Biochemist: A binder to this Lipirellulaceae-type surface faces a chemical problem: covering greasy side chains without stranding nearby charges away from water.

The target, DNA primase from Lacipirellulaceae, is: MMYYGDNRRLDPIDFKALKAQISIIDLLELFEWQAIKARGDEVRGPCPVHGSSSPTSTIFAVSTSKNAWKCRKCEAGGNQLDLAAHYFDIPRDQCVRVAVALCRELGREIPRIEKRS

The starting nanobody is: QVQLQESGGGLVQAGGSLRLSCTTSGFTSSIKFISWFRQAPGEEREFVGAIVSLIDWTYYADSVKGRFTISRDNAKNTFYLQMNSLKTEDTAVYYCAAKIGYKPRIYDESDANYWGQGTQVTVSS

The predicted pose of the binder on its target:
Amino acid sequence: MMYYGDNRRLDPIDFKALKAQISIIDLLELFEWQAIKARGDEVRGPCPVHGSSSPTSTIFAVSTSKNAWKCRKCEAGGNQLDLAAHYFDIPRDQCVRVAVALCRELGREIPRIEKRS
Amino acid sequence: QVQLQESGGGLVQAGGSLRLSCTTSGFTSSIKFISWFRQAPGEEREFVGAIVSLIDWTYYADSVKGRFTISRDNAKNTFYLQMNSLKTEDTAVYYCAAKIGYKPRIYDESDANYWGQGTQVTVSS
Repeated sequence: MMYYGDNRRLDPIDFKALKAQISIIDLLELFEWQAIKARGDEVRGPCPVHGSSSPTSTIFAVSTSKNAWKCRKCEAGGNQLDLAAHYFDIPRDQCVRVAVALCRELGREIPRIEKRS
Repeated sequence: QVQLQESGGGLVQAGGSLRLSCTTSGFTSSIKFISWFRQAPGEEREFVGAIVSLIDWTYYADSVKGRFTISRDNAKNTFYLQMNSLKTEDTAVYYCAAKIGYKPRIYDESDANYWGQGTQVTVSS
């Protein structure tokens, strides 16, 4: 069964490794999002998803070391893949497809599980 | 500064098929969604369907589900609306629209940043 992508001759995708190749910082740069407030590994600013009405809003919070985010207005949060799915309005059960597409957008390789040994 | 141009409209008999194209130019890498809307004379513009730029995830209005398909060709910067099993009720000017940057909802025409000029589709009985 091909899980992601269409090449049946390839080993299965290593989703844990795939997710680890994408940081929440990578997403924030892709969104051209800029923090209003930064302290250590925490950054805050307007929500890139619901589009906060104020450019100085800090309702969207990110921990860059934990790849975690939260928006009180959206009543949502999670890891970097949850943020991407939320941003593009993609169902969360498509997270592997989102991760593969992000790796391709970022010019990163798609890691596979070695099964020959 | 995205430019959109629709093409492929025309006259078709009910039950027939037609494929519309939406060619994009300018800063196309910042497009988040491409949406199709349509407007019949004397009616409000209505959502037809959309495609998310990242993974080709698609959404459709109930009135066209199973009959219309949106796809893309990245090499040509072109999005397609394949319309099958056309009905006289599908007669309208069809518009493509691009959403750039943040948007509150994928379905609201008021959130589209750029619009094409439209292409006429006429379905005869």

Structural biologist: All structures and outcomes here are computed predictions about the interface, not measurements. Numbering runs sequentially along each chain, without an antibody scheme, and substitutions are always in the binder.

Biochemist: Imagine the start with F33->Y and L54->A. How would its affinity compare?

Structural biologist: F33 in CDR1 grazes target F88, while L54 in CDR2 rests against target F88, A101 and L102. Predicted affinity is far lower, with no reliable placement. Alanine may leave that hydrophobic patch uncovered, though Y33 could contribute.

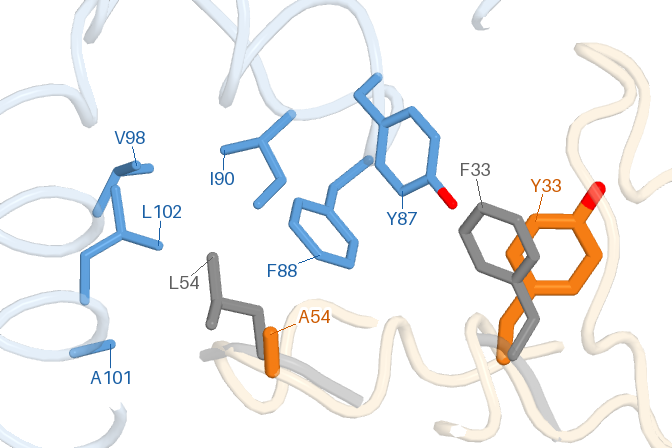
L54->A and F33->Y are laid onto the earlier pose near target F88, A101 and L102, with old side chains gray, new ones orange and target residues blue. In every panel, a dashed line is a polar contact in that particular model; some don't hold up in repeat predictions, and the text doesn't count them.

Biochemist: How do S53->I and I55->M change affinity?

Structural biologist: In CDR2, S53 brushes target F88, and I55 meets target I90, R97 and V98. They probably lower it, and the model finds no dependable pose. Crowding at 53 or methionine's flexibility could spoil the fit.

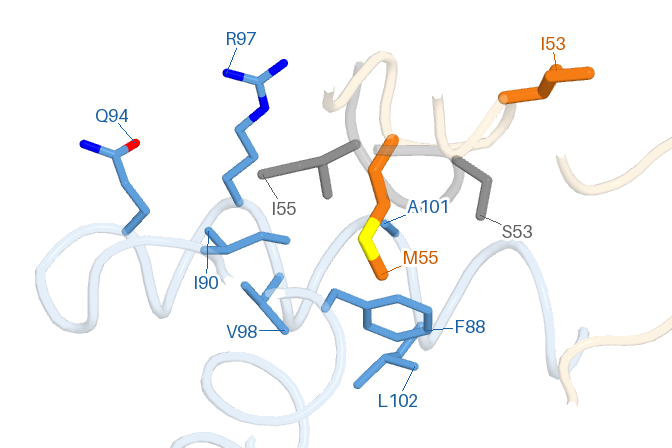
I55->M and S53->I appear near target F88, I90, R97 and V98.

Biochemist: With L54->W and A112->V, would binding get stronger?

Structural biologist: L54 covers target F88, A101 and L102; A112 in CDR3 has no lasting partner. Yes, predicted binding is far stronger, making this the running best. W54 keeps those neighbours and adds target E105, while V112 stays unengaged, so the broad indole is the likelier cause. The pose shifts: binder K32 trades target Y87 for a salt bridge with target E105, binder I55 and W57 gain target A101 and I90 respectively, and binder V52 loses its packing.

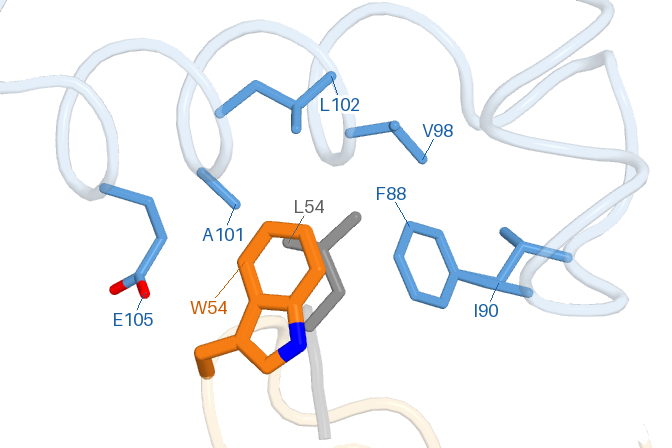
L54->W appears beside target F88, A101, L102 and E105.

Biochemist: Imagine adding I55->V and W57->K. How would affinity compare?

Structural biologist: I55 touches target I90, R97 and A101; W57, also in CDR2, lies across target I90, P91, Q94 and R97. Predicted affinity is far lower, and the pose is uncertain. Both substitutions shed nonpolar surface, and lysine may repel target R97.

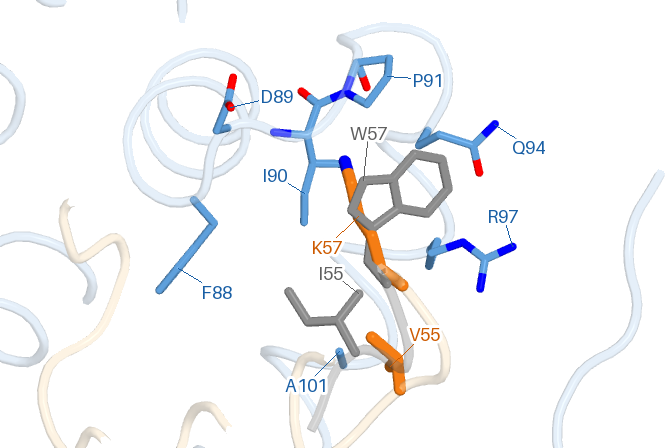
W57->K and I55->V are laid onto the earlier pose near target I90, P91 and R97.

Biochemist: What do F33->I, I106->V and S110->G do to affinity?

Structural biologist: Neither F33 nor the two CDR3 residues steadily touch the target. The predictions suggest a rise, and all three join the running best. The replacements make no steady contacts either, so contacts don't explain the gain.

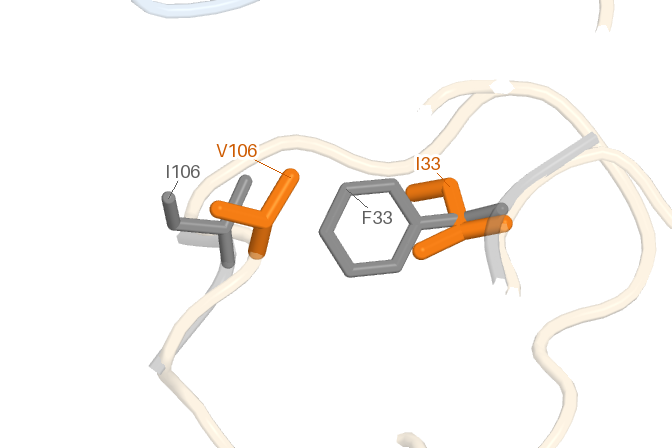
F33->I and I106->V appear with no target residue close enough to draw.

Biochemist: Would G101->R with N113->D strengthen binding?

Structural biologist: Both CDR3 positions lack a regular partner. No, it is predicted to weaken. Neither newcomer engages the target, and binder Y102 loses its packing against target E105, perhaps through a loop adjustment.

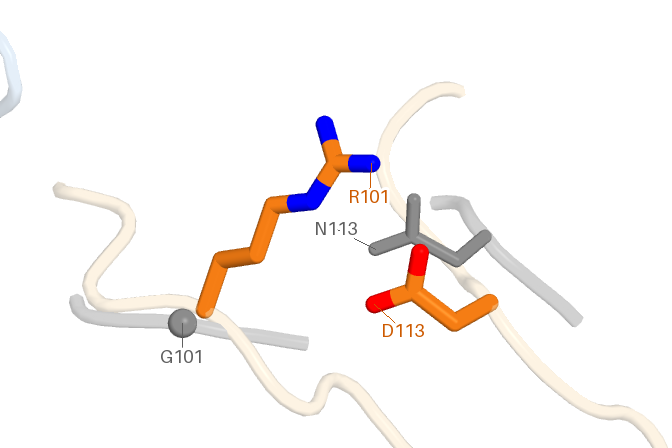
G101->R and N113->D appear with no target residue within drawing range.

Biochemist: Picture Y59->K with Y102->W. How does that compare?

Structural biologist: Y59 in CDR2 hydrogen-bonds to the backbone of target F88 and D89. Y102 in CDR3 nestles against target L30, F88 and E105, hydrogen-bonding to E105 and, through its backbone, to target Y87. Expected affinity is lower. K59 gains a salt bridge with target D89 but loses the F88 bond; W102 reaches target L102 but loses the E105 bond. The additions apparently don't repay the losses.

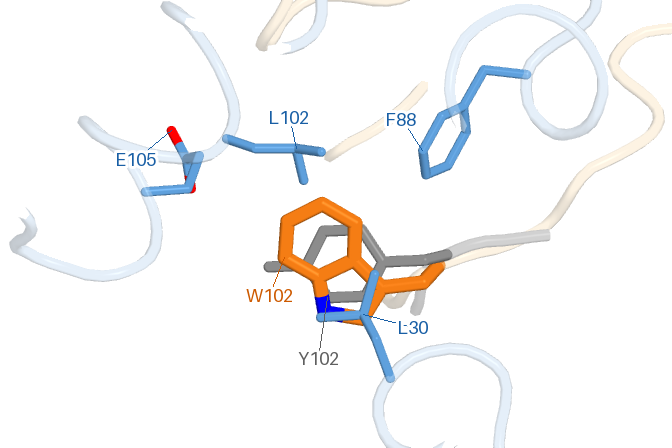
Y102->W appears among target L30, F88, L102 and E105.

Biochemist: How do K32->D and P104->M affect affinity?

Structural biologist: K32 in CDR1 pairs with target E105, and P104 in CDR3 leans on target Y87. Computed affinity drops sharply, leaving no trustworthy pose. Aspartate may repel the glutamate, and losing proline may loosen the loop.

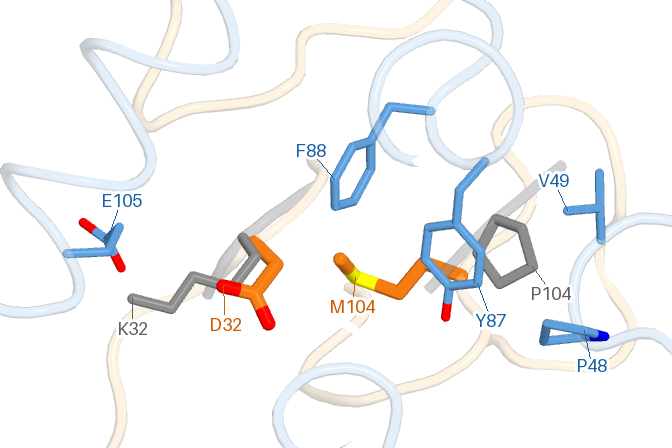
P104->M and K32->D are laid onto the earlier pose near target Y87 and E105.

Biochemist: If the binder carried W54->L and W57->L, would it bind more strongly?

Structural biologist: W54 covers target F88, A101, L102 and E105; W57 spans target I90, P91, Q94 and R97. No, modelled binding is far weaker. L54 misses target E105, L57 reaches only target F88 and I90, and binder Y59 and Y102 also lose contacts. Leucine is hydrophobic but seems too small to replace both rings.

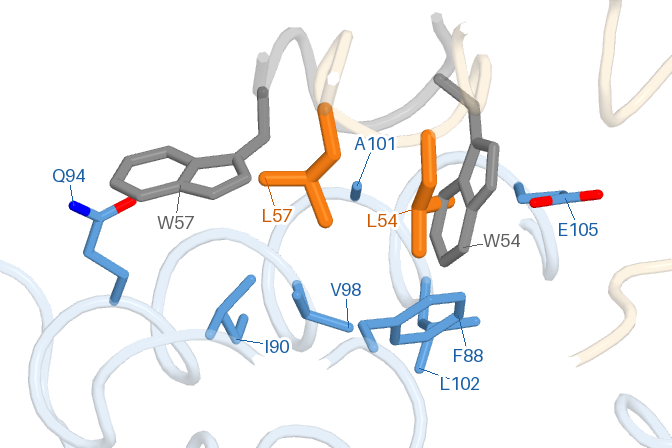
W54->L and W57->L appear near target F88, I90, Q94 and E105.

Biochemist: Imagine W54->G with Y102->M. Where would affinity stand?

Structural biologist: Both existing rings touch target F88 and E105. Predicted affinity is far below the running best, without a settled pose. Stripping both rings probably uncovers their shared patch.

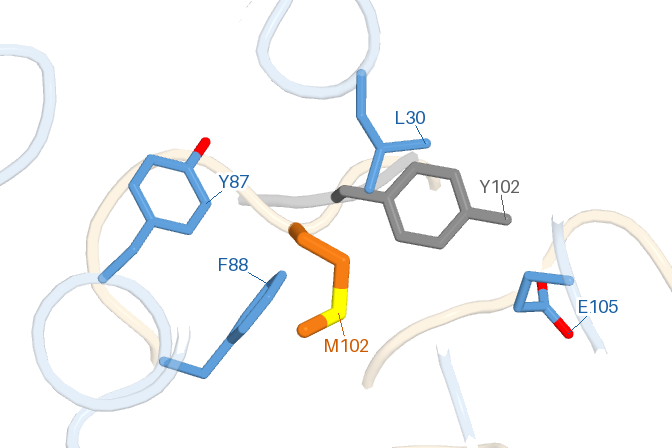
Y102->M is laid onto the earlier pose near target L30, F88 and E105.

Biochemist: How do W54->Y and Y59->I change affinity?

Structural biologist: W54 occupies the patch around target A101, and Y59 bonds to the backbone of target F88 and D89. Predicted affinity falls steeply, and placement is unreliable. Tyrosine offers less surface than tryptophan, and isoleucine's side chain cannot hydrogen-bond; either could matter.

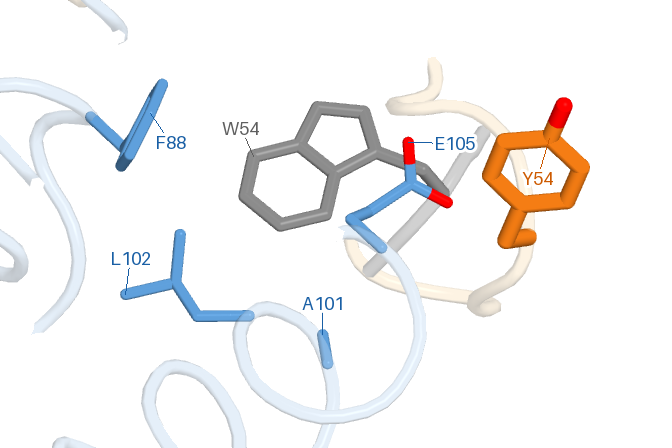
W54->Y is laid onto the earlier pose near target F88, A101, L102 and E105.

Biochemist: Would W57->M and R105->N tighten binding?

Structural biologist: W57 spans target I90, P91, Q94 and R97; R105 in CDR3 bonds to target V49's backbone and touches target H50. No, it is expected to weaken. M57 keeps only target I90, N105 disengages, and binder I55 trades some packing for a backbone bond to target R97. Lost coverage and reach are plausible causes.

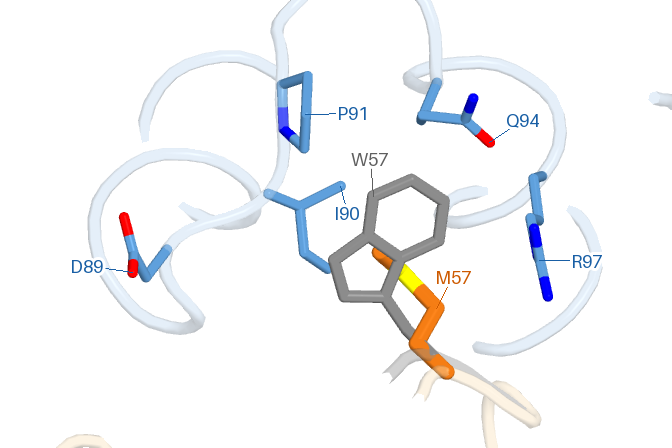
W57->M appears beside target I90, P91, Q94 and R97.

Biochemist: Suppose only I33->T and G101->R differ from the running best. How does affinity compare?

Structural biologist: Neither current residue holds a steady contact. Predicted affinity is higher, and both carry forward. R101 forms a salt bridge with target E32, although binder Y59 loses its bond to target D89. The bridge may help, but it is absent when R101 accompanies N113->D, so context or T33 may matter.

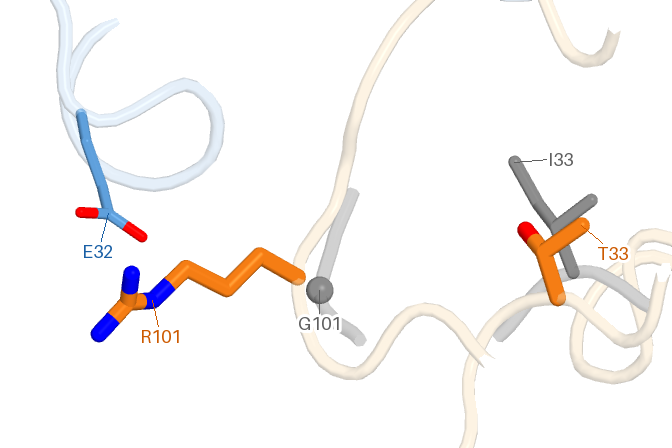
G101->R and I33->T appear with target E32.

Biochemist: What do Y59->T and R105->K do to affinity?

Structural biologist: Y59 bonds to target F88's backbone and touches target D89; R105 bonds to target V49's backbone. The predictions suggest they lower it. T59 loses contact, K105 switches to target H50, and binder I55 gains target V98. Threonine may be too short, and lysine may be an imperfect stand-in for arginine.

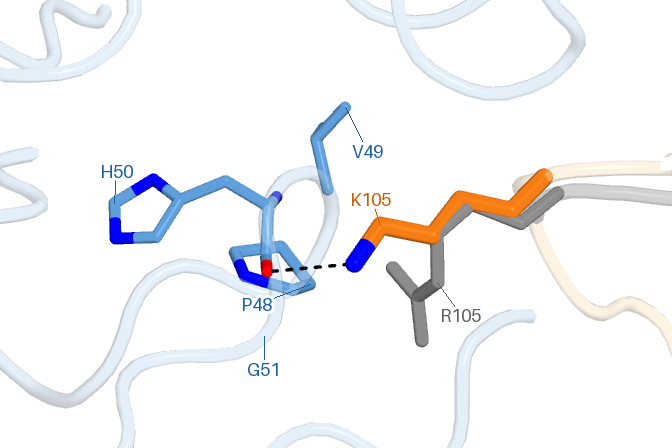
R105->K appears beside target P48, V49, H50 and G51.

Biochemist: With R101->F and Y102->I, would binding strengthen?

Structural biologist: R101 pairs with target E32; Y102 contacts target L30, Y87, F88 and E105. No, predicted binding weakens greatly. F101 finds no partner, I102 loses target E105, and binder I55 loses target I90. These nonpolar replacements probably serve the two glutamates poorly.

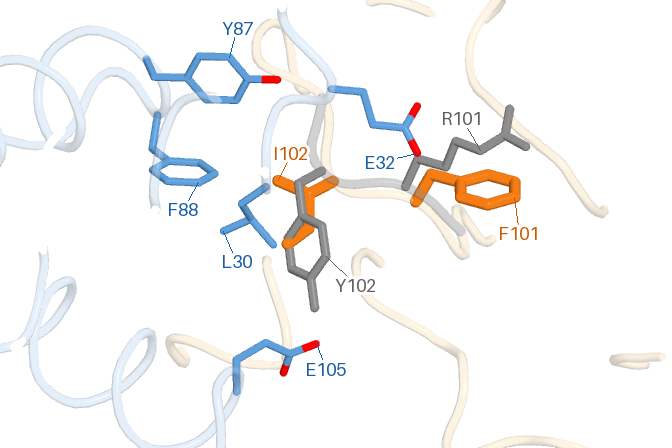
Y102->I and R101->F appear near target L30, E32, F88 and E105.

Biochemist: Imagine I55->T, Y102->R and R105->S together. How would affinity compare?

Structural biologist: I55 touches target F88, I90, R97 and A101, Y102 covers target L30 and F88, and R105 bonds to target V49. Computed affinity is far lower, with no credible pose. Polar groups may suit the greasy patch badly, and serine lacks arginine's reach.

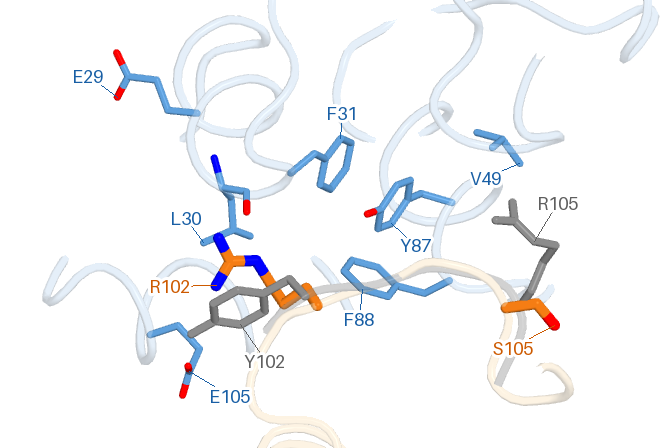
Y102->R and R105->S are laid onto the earlier pose near target L30, V49 and F88.

Biochemist: How do W54->H and R101->I change affinity?

Structural biologist: W54 covers the patch around target A101, and R101 pairs with target E32. Predicted affinity falls sharply, leaving the pose unresolved. Histidine is smaller and more polar, and isoleucine cannot form a salt bridge, so both may cost.

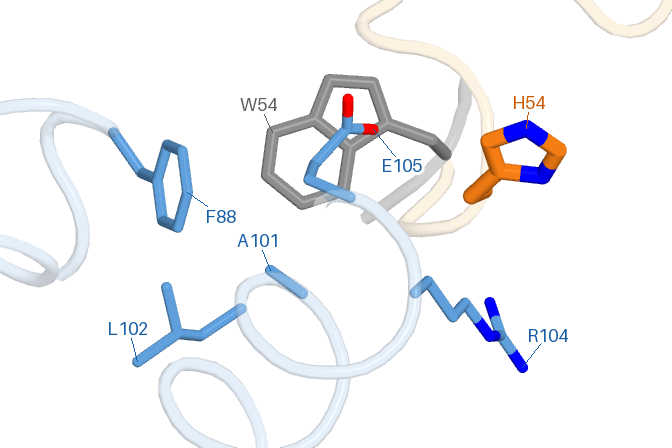
W54->H appears near target F88, A101, L102 and E105.

Biochemist: Would W54->L with K103->G make binding stronger?

Structural biologist: W54 meets target F88, A101, L102 and E105; K103 in CDR3 only skims target Y87 and F88. No, modelled binding is far weaker. Yet L54 keeps the same neighbours, G103 makes a backbone bond to target Y87, and binder V52 and I55 gain contacts. The contacts don't explain this loss; a thinner fit or floppier loop might.

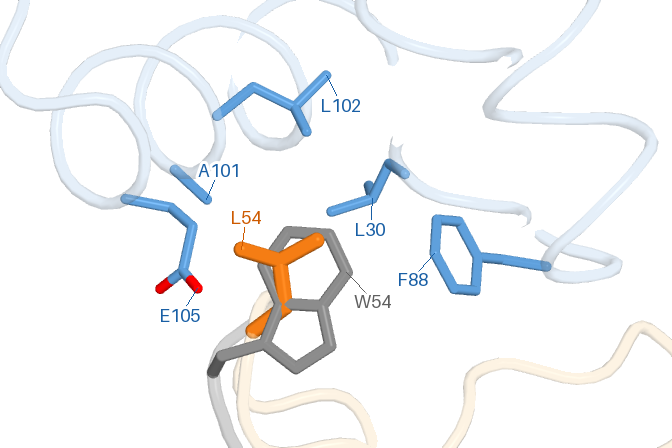
W54->L appears near target F88, A101, L102 and E105.

Biochemist: Which design ranks best overall?

Structural biologist: The one predicted to bind far better than the start by combining the retained substitutions: QVQLQESGGGLVQAGGSLRLSCTTSGFTSSIKTISWFRQAPGEEREFVGAIVSWIDWTYYADSVKGRFTISRDNAKNTFYLQMNSLKTEDTAVYYCAAKIRYKPRVYDEGDVNYWGQGTQVTVSS

It carries F33->T, L54->W, G101->R, I106->V, S110->G and A112->V, and its interface is confidently modelled.

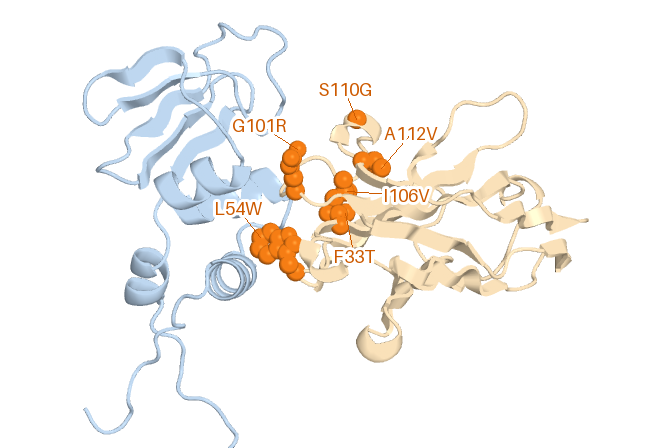
The whole complex shows the target pale blue, the binder pale orange and side chains differing from the start as orange spheres.

Biochemist: So what does this target want from a binder?

Structural biologist: The predictions favor broad hydrophobic coverage around target F88 and I90, supplied by binder W54, I55 and W57. They favor tyrosines at binder 59 and 102, which combine packing with hydrogen bonds, and binder P104 against target Y87. At the rim, binder K32 and R101 pair with target E105 and E32, while binder R105 reaches target V49's backbone. Because the substitutions come in groups, each preference is an inference. On that evidence, avoid shrinking the aromatics, putting polar groups on the hydrophobic patch, sacrificing the tyrosines' hydrogen bonds, or facing a target glutamate with another acid.